The starting design is a nanobody that lays its CDR2 along a strand of coenzyme PQQ synthesis protein D from Chloroflexota, while side chains from all three CDRs meet a nearby helix. All structures and binding changes here are computed predictions, not measurements.

Target sequence: MDENGDQRRPRHHPRTAARVFSGEAVVISPAENMVRMFNPVGSRIWELADGRRTVEEIARRLTEEYAVELAVARAEVKEFVDALAAKDLLTFDE

Starting design: EVQLVESGGGLVQPGGSLRLSCAASGFTIRGYFMAWFRQAPGKEREFVAESFTGDNTTYGASVVGRFTMSRDDSKNTVYLQMNSLRAEDTAVYYCAATSLANAGGDPDYWGQGTLVTVSS

Structure prediction before any mutation:
């Protein structure tokens, strides 16, 4: 039983460039000629993924900032960070 | 059997709009990167848009601000709303699906395409 939840610490991949506008993140990959658009919750997860917080801590922070139950927040944060890690936009500290 | 079936293509004037649909069967799009690509005659296939969750999307720089991708997991369908169309948007548009495990590689599934022609 994992009493503390997902303990991975996501951080932005060193080669990403991003700007946050009015609570929405725009992550630009000029070498790939792509623009990534996150909704407000996704933008907040991206902002909190600074290598200092675990996935579990990010999920708990979202329950404080949004009307969302912890179980839902855990699933959404995990899904978001896993998708971005698969695209080399996030990595995890050991 | 897995299928992706695009629809909604056609002839449209510059400045016009079209909405493409891609209906998936044989798998559930939840958990997949769903994407649109396009290929104009004589050119390489170009990334247009991609979504993994809800309205978190990635766009090619040439279409950002003009195209909006959306998905409806309950209908197992993705959409591409194309506004302010230009002649250079003329292409066959393809729907594609990539599992999380194959991210970074070629898509797992492709549709057969729908033609969009932007012409006066």

Numbering runs sequentially along each chain and follows no antibody scheme. The binder's T57, Y59 and A61 form backbone hydrogen bonds with the target's M37, V35 and N33, respectively. On the helix, the binder's F33 and F52 both lean against the target's A83, and salt bridges join the binder's E50 to the target's K87 and the binder's R30 to the target's E79. Every substitution is in the binder, and each variant is built from and compared with the best design so far.

Is predicted binding to the target diminished in the T57W variant?

Prediction: No, it is about the same. In CDR2, tryptophan makes the same backbone hydrogen bond to the target's M37 as threonine, which may explain why so much extra bulk is tolerated. Nearby, the binder's D55 loses its hydrogen bond to the target's N39. The substitution is not kept.

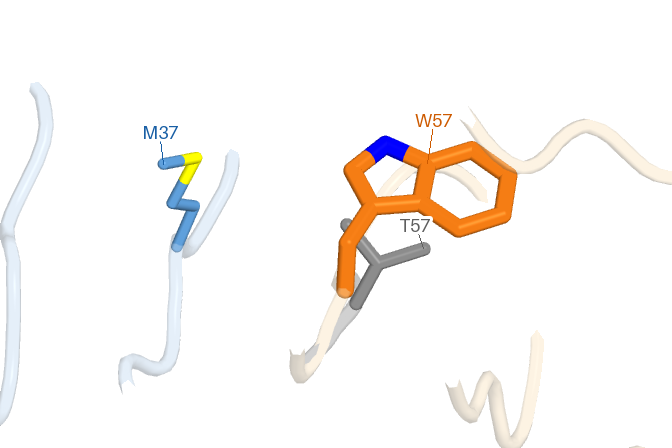
T57W beside the target's M37, with the old side chain in gray, the new one in orange and the target in blue. Only one of the repeated predictions is pictured each time, with dashes for its possible hydrogen bonds; only those that persist from model to model count as bonds in the text.

Does D55G make this nanobody a weaker binder in the model?

Prediction: Yes, weaker. D55 in CDR2 rests against the target's N39 and hydrogen-bonds to it, whereas the glycine variant cannot be placed reliably on the target. Losing the side chain probably removes an anchor and makes the loop more flexible. D55 stays.

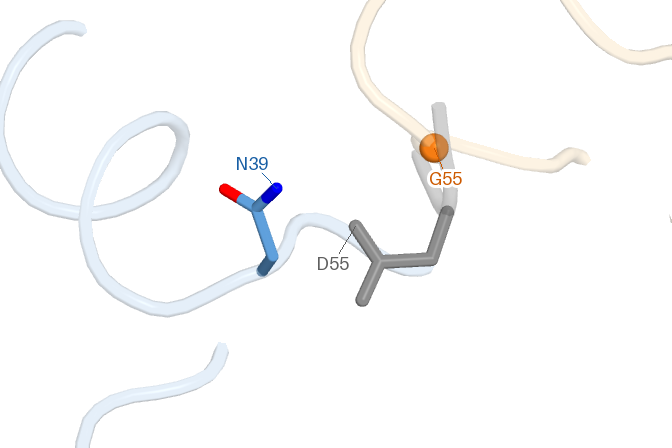
D55G beside the target's N39.

Would you expect F33H to loosen this binder's hold on the target?

Prediction: Yes, it loosens greatly. F33 in CDR1 lies against the target's A83 and K87, and with histidine no dependable bound arrangement emerges. A smaller, more polar ring may be a poor partner for alanine's methyl group and lysine's hydrocarbon stem. F33 is retained.

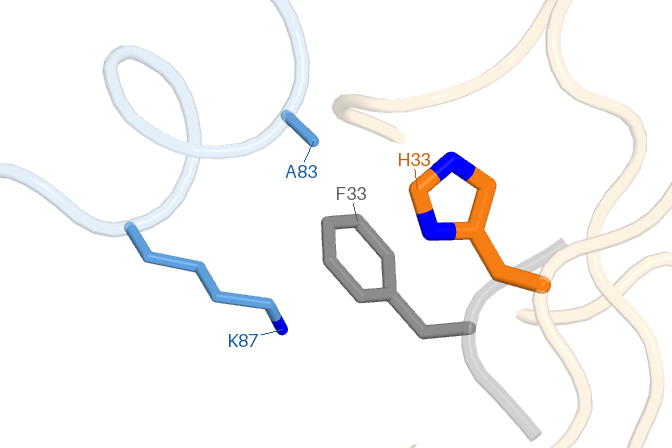
F33H with the target's A83 and K87.

Is the combined effect of F33L, Y59N and A103Y on computed affinity positive, negative, or null?

Prediction: Strongly negative. Beforehand, the binder's F33 meets the target's A83 and K87, Y59 in CDR2 bonds to the target's V35 backbone and covers M37, and A103 in CDR3 touches the target's A86. The variant's placement is too uncertain to read new contacts. Losing two aromatic rings is a plausible cause, but crowding by the new tyrosine could contribute. None is kept.

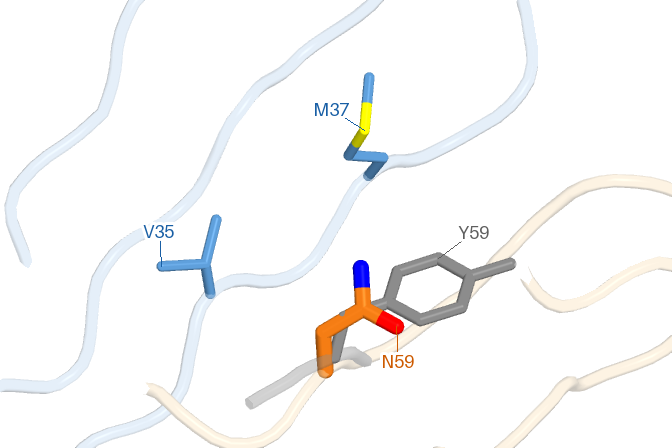
Y59N with the target's V35 and M37.

Is modelled binding diminished in the variant carrying F52L and T57I?

Prediction: No; it is enhanced. In CDR2, F52 contacts the target's E79 and A83, while leucine reaches L84 and K87 farther along that helix. I57 preserves the backbone bond to the target's M37, and the binder's R30 loses its salt bridge. The new nonpolar contact or isoleucine's preference for strands might help, but their effects cannot be separated. This becomes the best design so far.

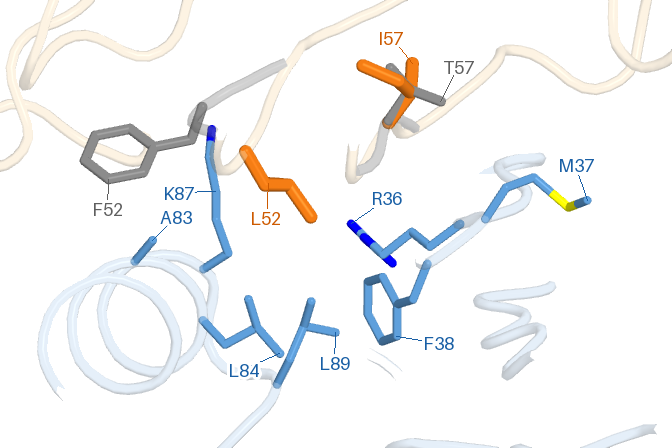
F52L and T57I among target residues including M37, A83, L84 and K87.

Do E50A, D55L and N56D together make this a weaker predicted binder?

Prediction: Yes, far weaker. Before these CDR2 substitutions, E50 pairs with the target's K87, D55 bonds to the target's N39, and N56 meets the target's F38, F80 and N39 backbone. Afterward, the model finds no convincing fit. Alanine cannot make the salt bridge, and aspartate would put a charge beside two aromatic rings; either could be costly. All three are discarded.

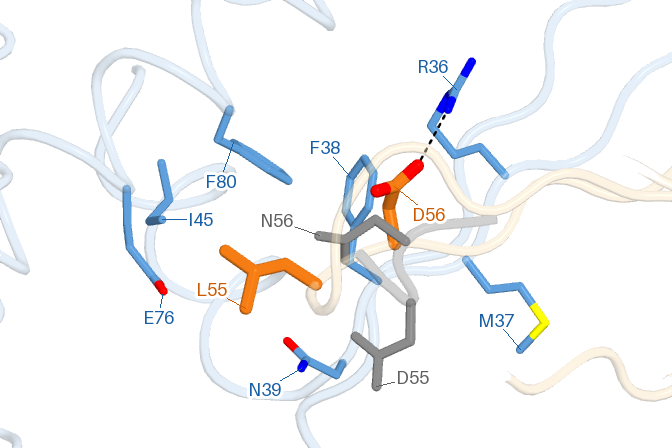
N56D and D55L near target residues including F38, N39 and F80.

Would you expect N56V to loosen the nanobody's hold?

Prediction: No, it tightens it. Valine gives up asparagine's hydrogen bond to the target's N39 backbone but remains against the target's F38 and F80, rings that probably suit a small hydrophobic partner. Next door, the binder's D55 gains a backbone bond with the target's N39 and contacts with V41 and G42, suggesting a closer seating of CDR2, although the binder's F33 loses touch with the target's A86. N56V is carried forward.

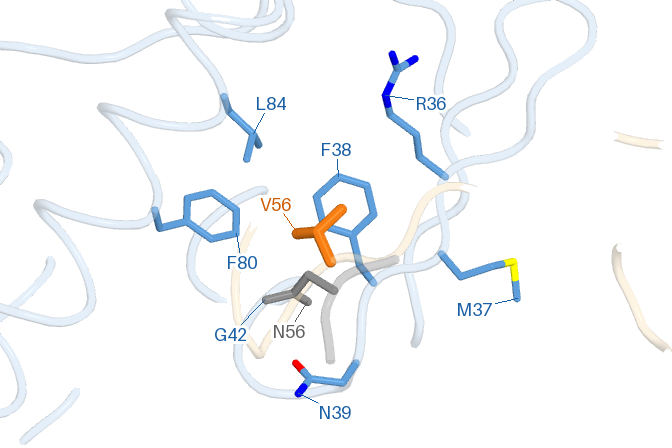
N56V among target residues including F38, N39, G42 and F80.

Is the joint effect of L52F, G54D and D55L on predicted affinity positive, negative, or null?

Prediction: Positive. All three lie in CDR2. The restored F52 trades the target's K87 for E79 and A83, and position 54 only grazes the target's N39 before and after. L55 gives up aspartate's side-chain contacts with that asparagine but keeps the backbone bond, stays against the target's V41 and G42, and adds F80. It also removes a negative charge from beside the target's E76. Less repulsion and more hydrophobic contact make a reasonable explanation, though D55L is not tested alone. All three enter the best design so far.

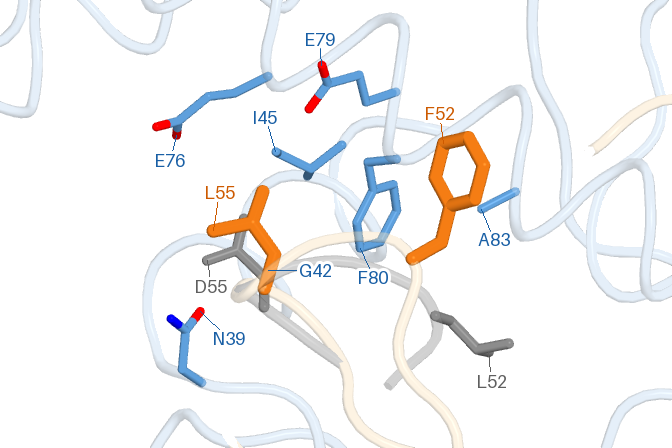
D55L and L52F with target residues including G42, E76, E79, F80 and A83.

Is computed binding diminished in the D54L, V56Y and T58V variant?

Prediction: Yes, greatly diminished. Position 54 still just brushes the target's N39. Y56 keeps valine's contacts with the target's F38 and F80 and extends to R36 and L84. V58, also in CDR2, stays against the target's M34 and R36 but lacks threonine's hydrogen bond to that arginine. The missing bond or crowding by tyrosine may outweigh the added contacts. The variant is set aside.

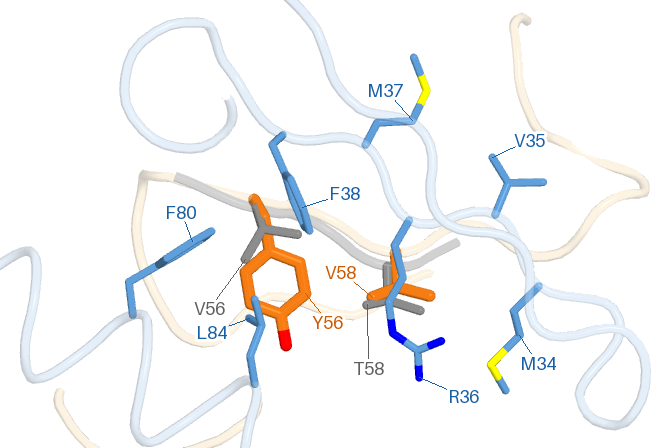
V56Y and T58V with target residues including M34, R36, F38, F80 and L84.

Do L55I and I57L make this a weaker binder in the model?

Prediction: Yes, much weaker. Both CDR2 positions keep their backbone bonds, to the target's N39 and M37. I55 still reaches the target's F80, but leaves V41 and G42 for N39 and E76. Isoleucine branches closer to the backbone than leucine, so shape at one or both positions seems to matter even when hydrophobicity hardly changes. Neither is kept.

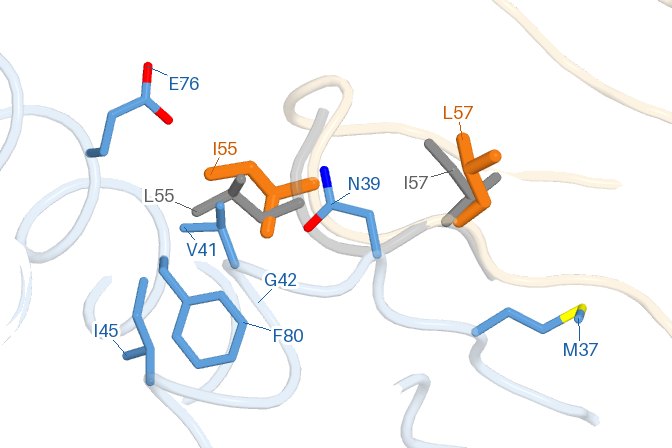
L55I and I57L with target residues including M37, N39, V41, G42 and E76.

Would you expect F33Y with I57M to loosen the binder's hold?

Prediction: No, the hold is essentially unchanged. In CDR1, tyrosine retains phenylalanine's contacts with the target's A83 and K87, loses the one with A86, and adds a hydrogen bond to the A83 backbone. M57 keeps the backbone bond to the target's M37. Preserving a six-membered aromatic ring may be enough here. The best design so far stays as it is.

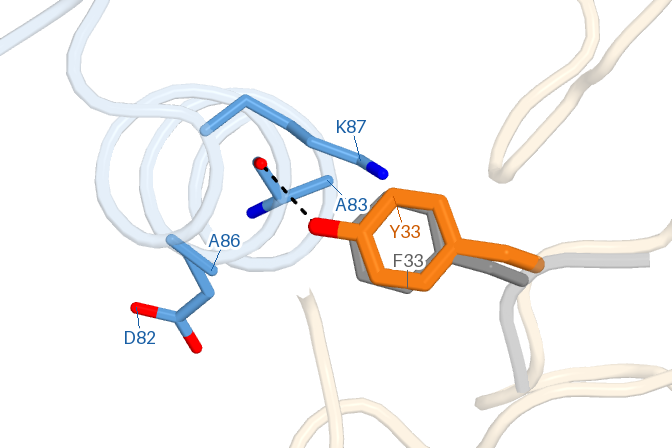
F33Y with the target's D82, A83, A86 and K87.

Is the effect of L100I on modelled affinity positive, negative, or null?

Prediction: About null. L100 in CDR3 touches the target's D82, and isoleucine touches both D82 and A86. This part of the helix appears to accept either shape, and the added contact brings no evident gain. L100 remains.

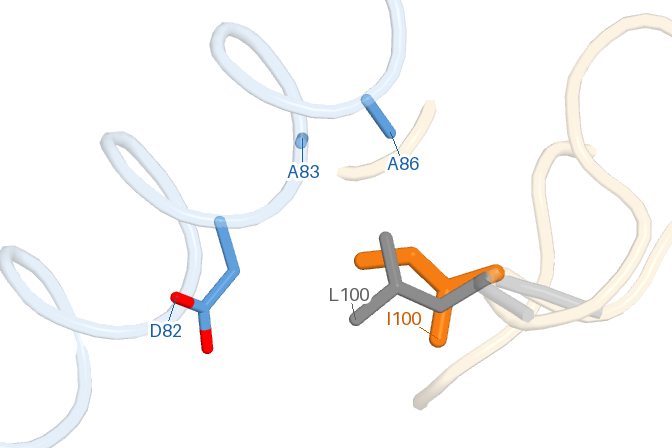
L100I with the target's D82, A83 and A86.

Is predicted binding diminished when D54E is combined with L100F?

Prediction: Yes, sharply. In CDR2, E54 turns a glancing contact with the target's N39 into a hydrogen bond involving the backbone. In CDR3, F100 leaves the target's D82 for E79 and A83, the patch already used by the binder's F52. The two rings might compete for room, but the contacts do not establish which substitution does the harm. Both are dropped.

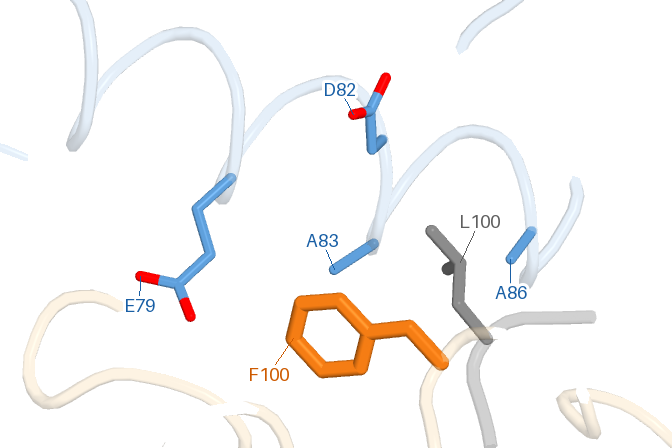
L100F with the target's E79, D82, A83 and A86.

Do F33N and I57L make the nanobody a weaker predicted binder?

Prediction: Yes, weaker by a wide margin. Where the binder's F33 spans the target's A83, A86 and K87, asparagine finds no lasting partner, and the binder's L100 also slips off the target's D82. L57 keeps the backbone bond to the target's M37. A short polar side chain probably cannot replace the ring, although I57L also appears in the poorly performing L55I variant and may share the blame. Neither is adopted.

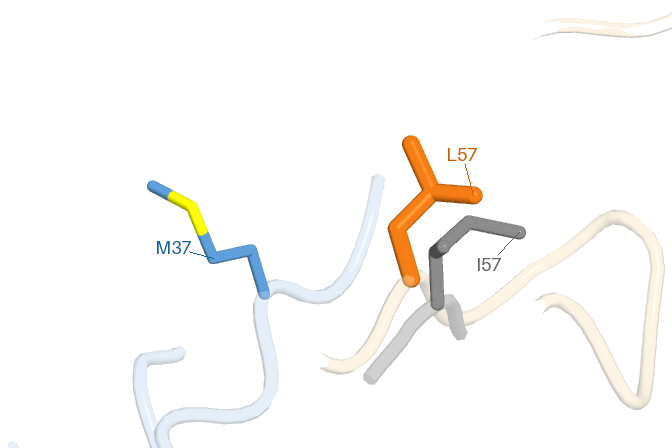
I57L beside the target's M37.

Would you expect E50D, I57M and Y59G together to loosen the hold on the target?

Prediction: Yes, it loosens severely. Along CDR2, D50 still forms the salt bridge with the target's K87, and M57 and G59 preserve the backbone bonds to the target's M37 and V35. What disappears is the tyrosine ring lying over that methionine. This loss, with glycine's flexibility, is a likely cause, though the shorter acid at 50 could also matter. The variant is rejected.

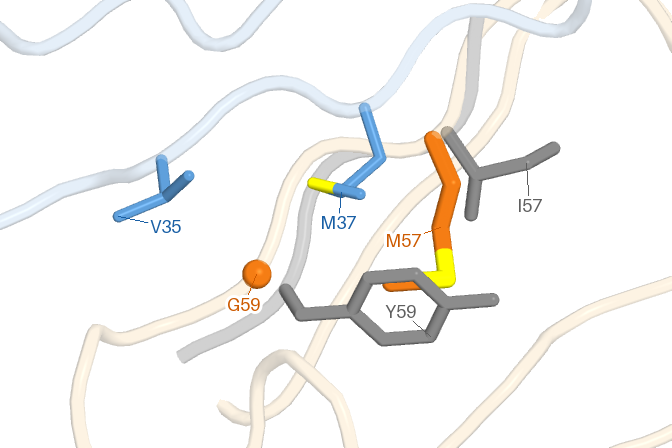
I57M and Y59G with the target's V35 and M37.

Is the effect of L55G on computed affinity positive, negative, or null?

Prediction: Negative. Glycine keeps the CDR2 backbone bond to the target's N39 but loses leucine's contacts with the target's V41, G42 and F80. Because this substitution comes alone, it suggests that filling that nonpolar site adds something the backbone bond cannot supply. L55 stays.

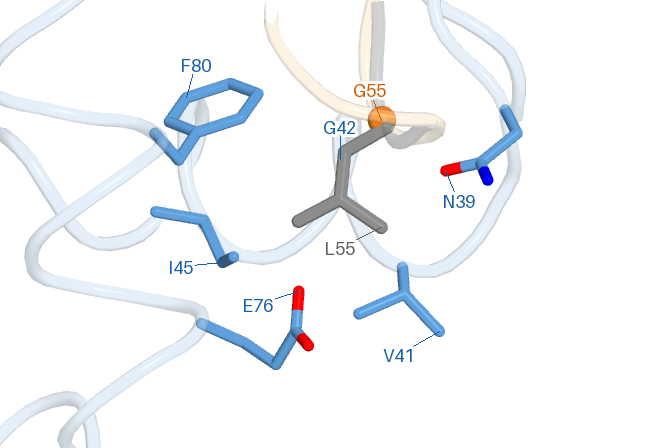
L55G with target residues including N39, V41, G42 and F80.

The best design overall carries G54D, D55L, N56V and T57I, with position 52 returned to its original phenylalanine. It is predicted to bind far better than the starting design, and its interface is modelled with confidence.

Final design: EVQLVESGGGLVQPGGSLRLSCAASGFTIRGYFMAWFRQAPGKEREFVAESFTDLVITYGASVVGRFTMSRDDSKNTVYLQMNSLRAEDTAVYYCAATSLANAGGDPDYWGQGTLVTVSS

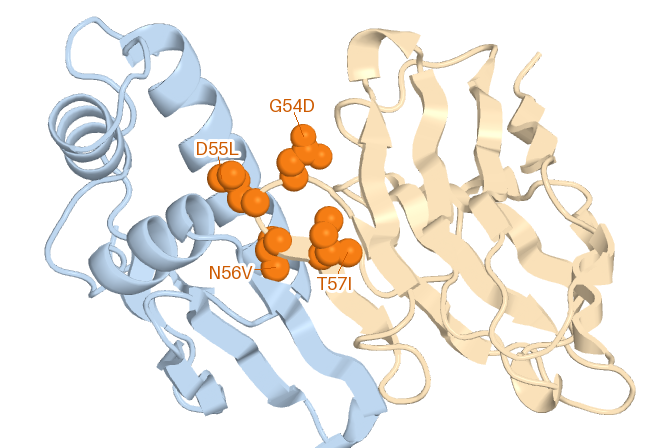
The whole final complex, with the target in pale blue, the binder in pale orange and the side chains that differ from the start as orange spheres.

What, then, does this target want from a binder? The predictions favor a backbone paired with the target's N39, M37, V35 and N33 through binder positions 55, 57, 59 and 61. Along that stretch, they favor leucine at 55 against the target's V41, G42 and F80, and a compact valine at 56 against the target's F38 and F80. They also support keeping T58 for its hydrogen bond to the target's R36, Y59 over the target's M37, and E50 opposite the target's K87, though that evidence comes from combined substitutions. On the target's helix, they favor phenylalanine or tyrosine at binder position 33 and leucine or isoleucine at 100, and they accommodate phenylalanine or leucine at 52.

The predictions argue against histidine at binder position 33 and glycine at 55. Less certainly, because other substitutions accompany them, they discourage a nonaromatic residue at 33, isoleucine at 55, charge or bulk at 56, leucine at 57, loss of the ring at 59, and phenylalanine at 100. Several variants keep their backbone bonds and still fare poorly, so the predictions favor strand pairing backed by side chains shaped to fit the nonpolar surface beside it.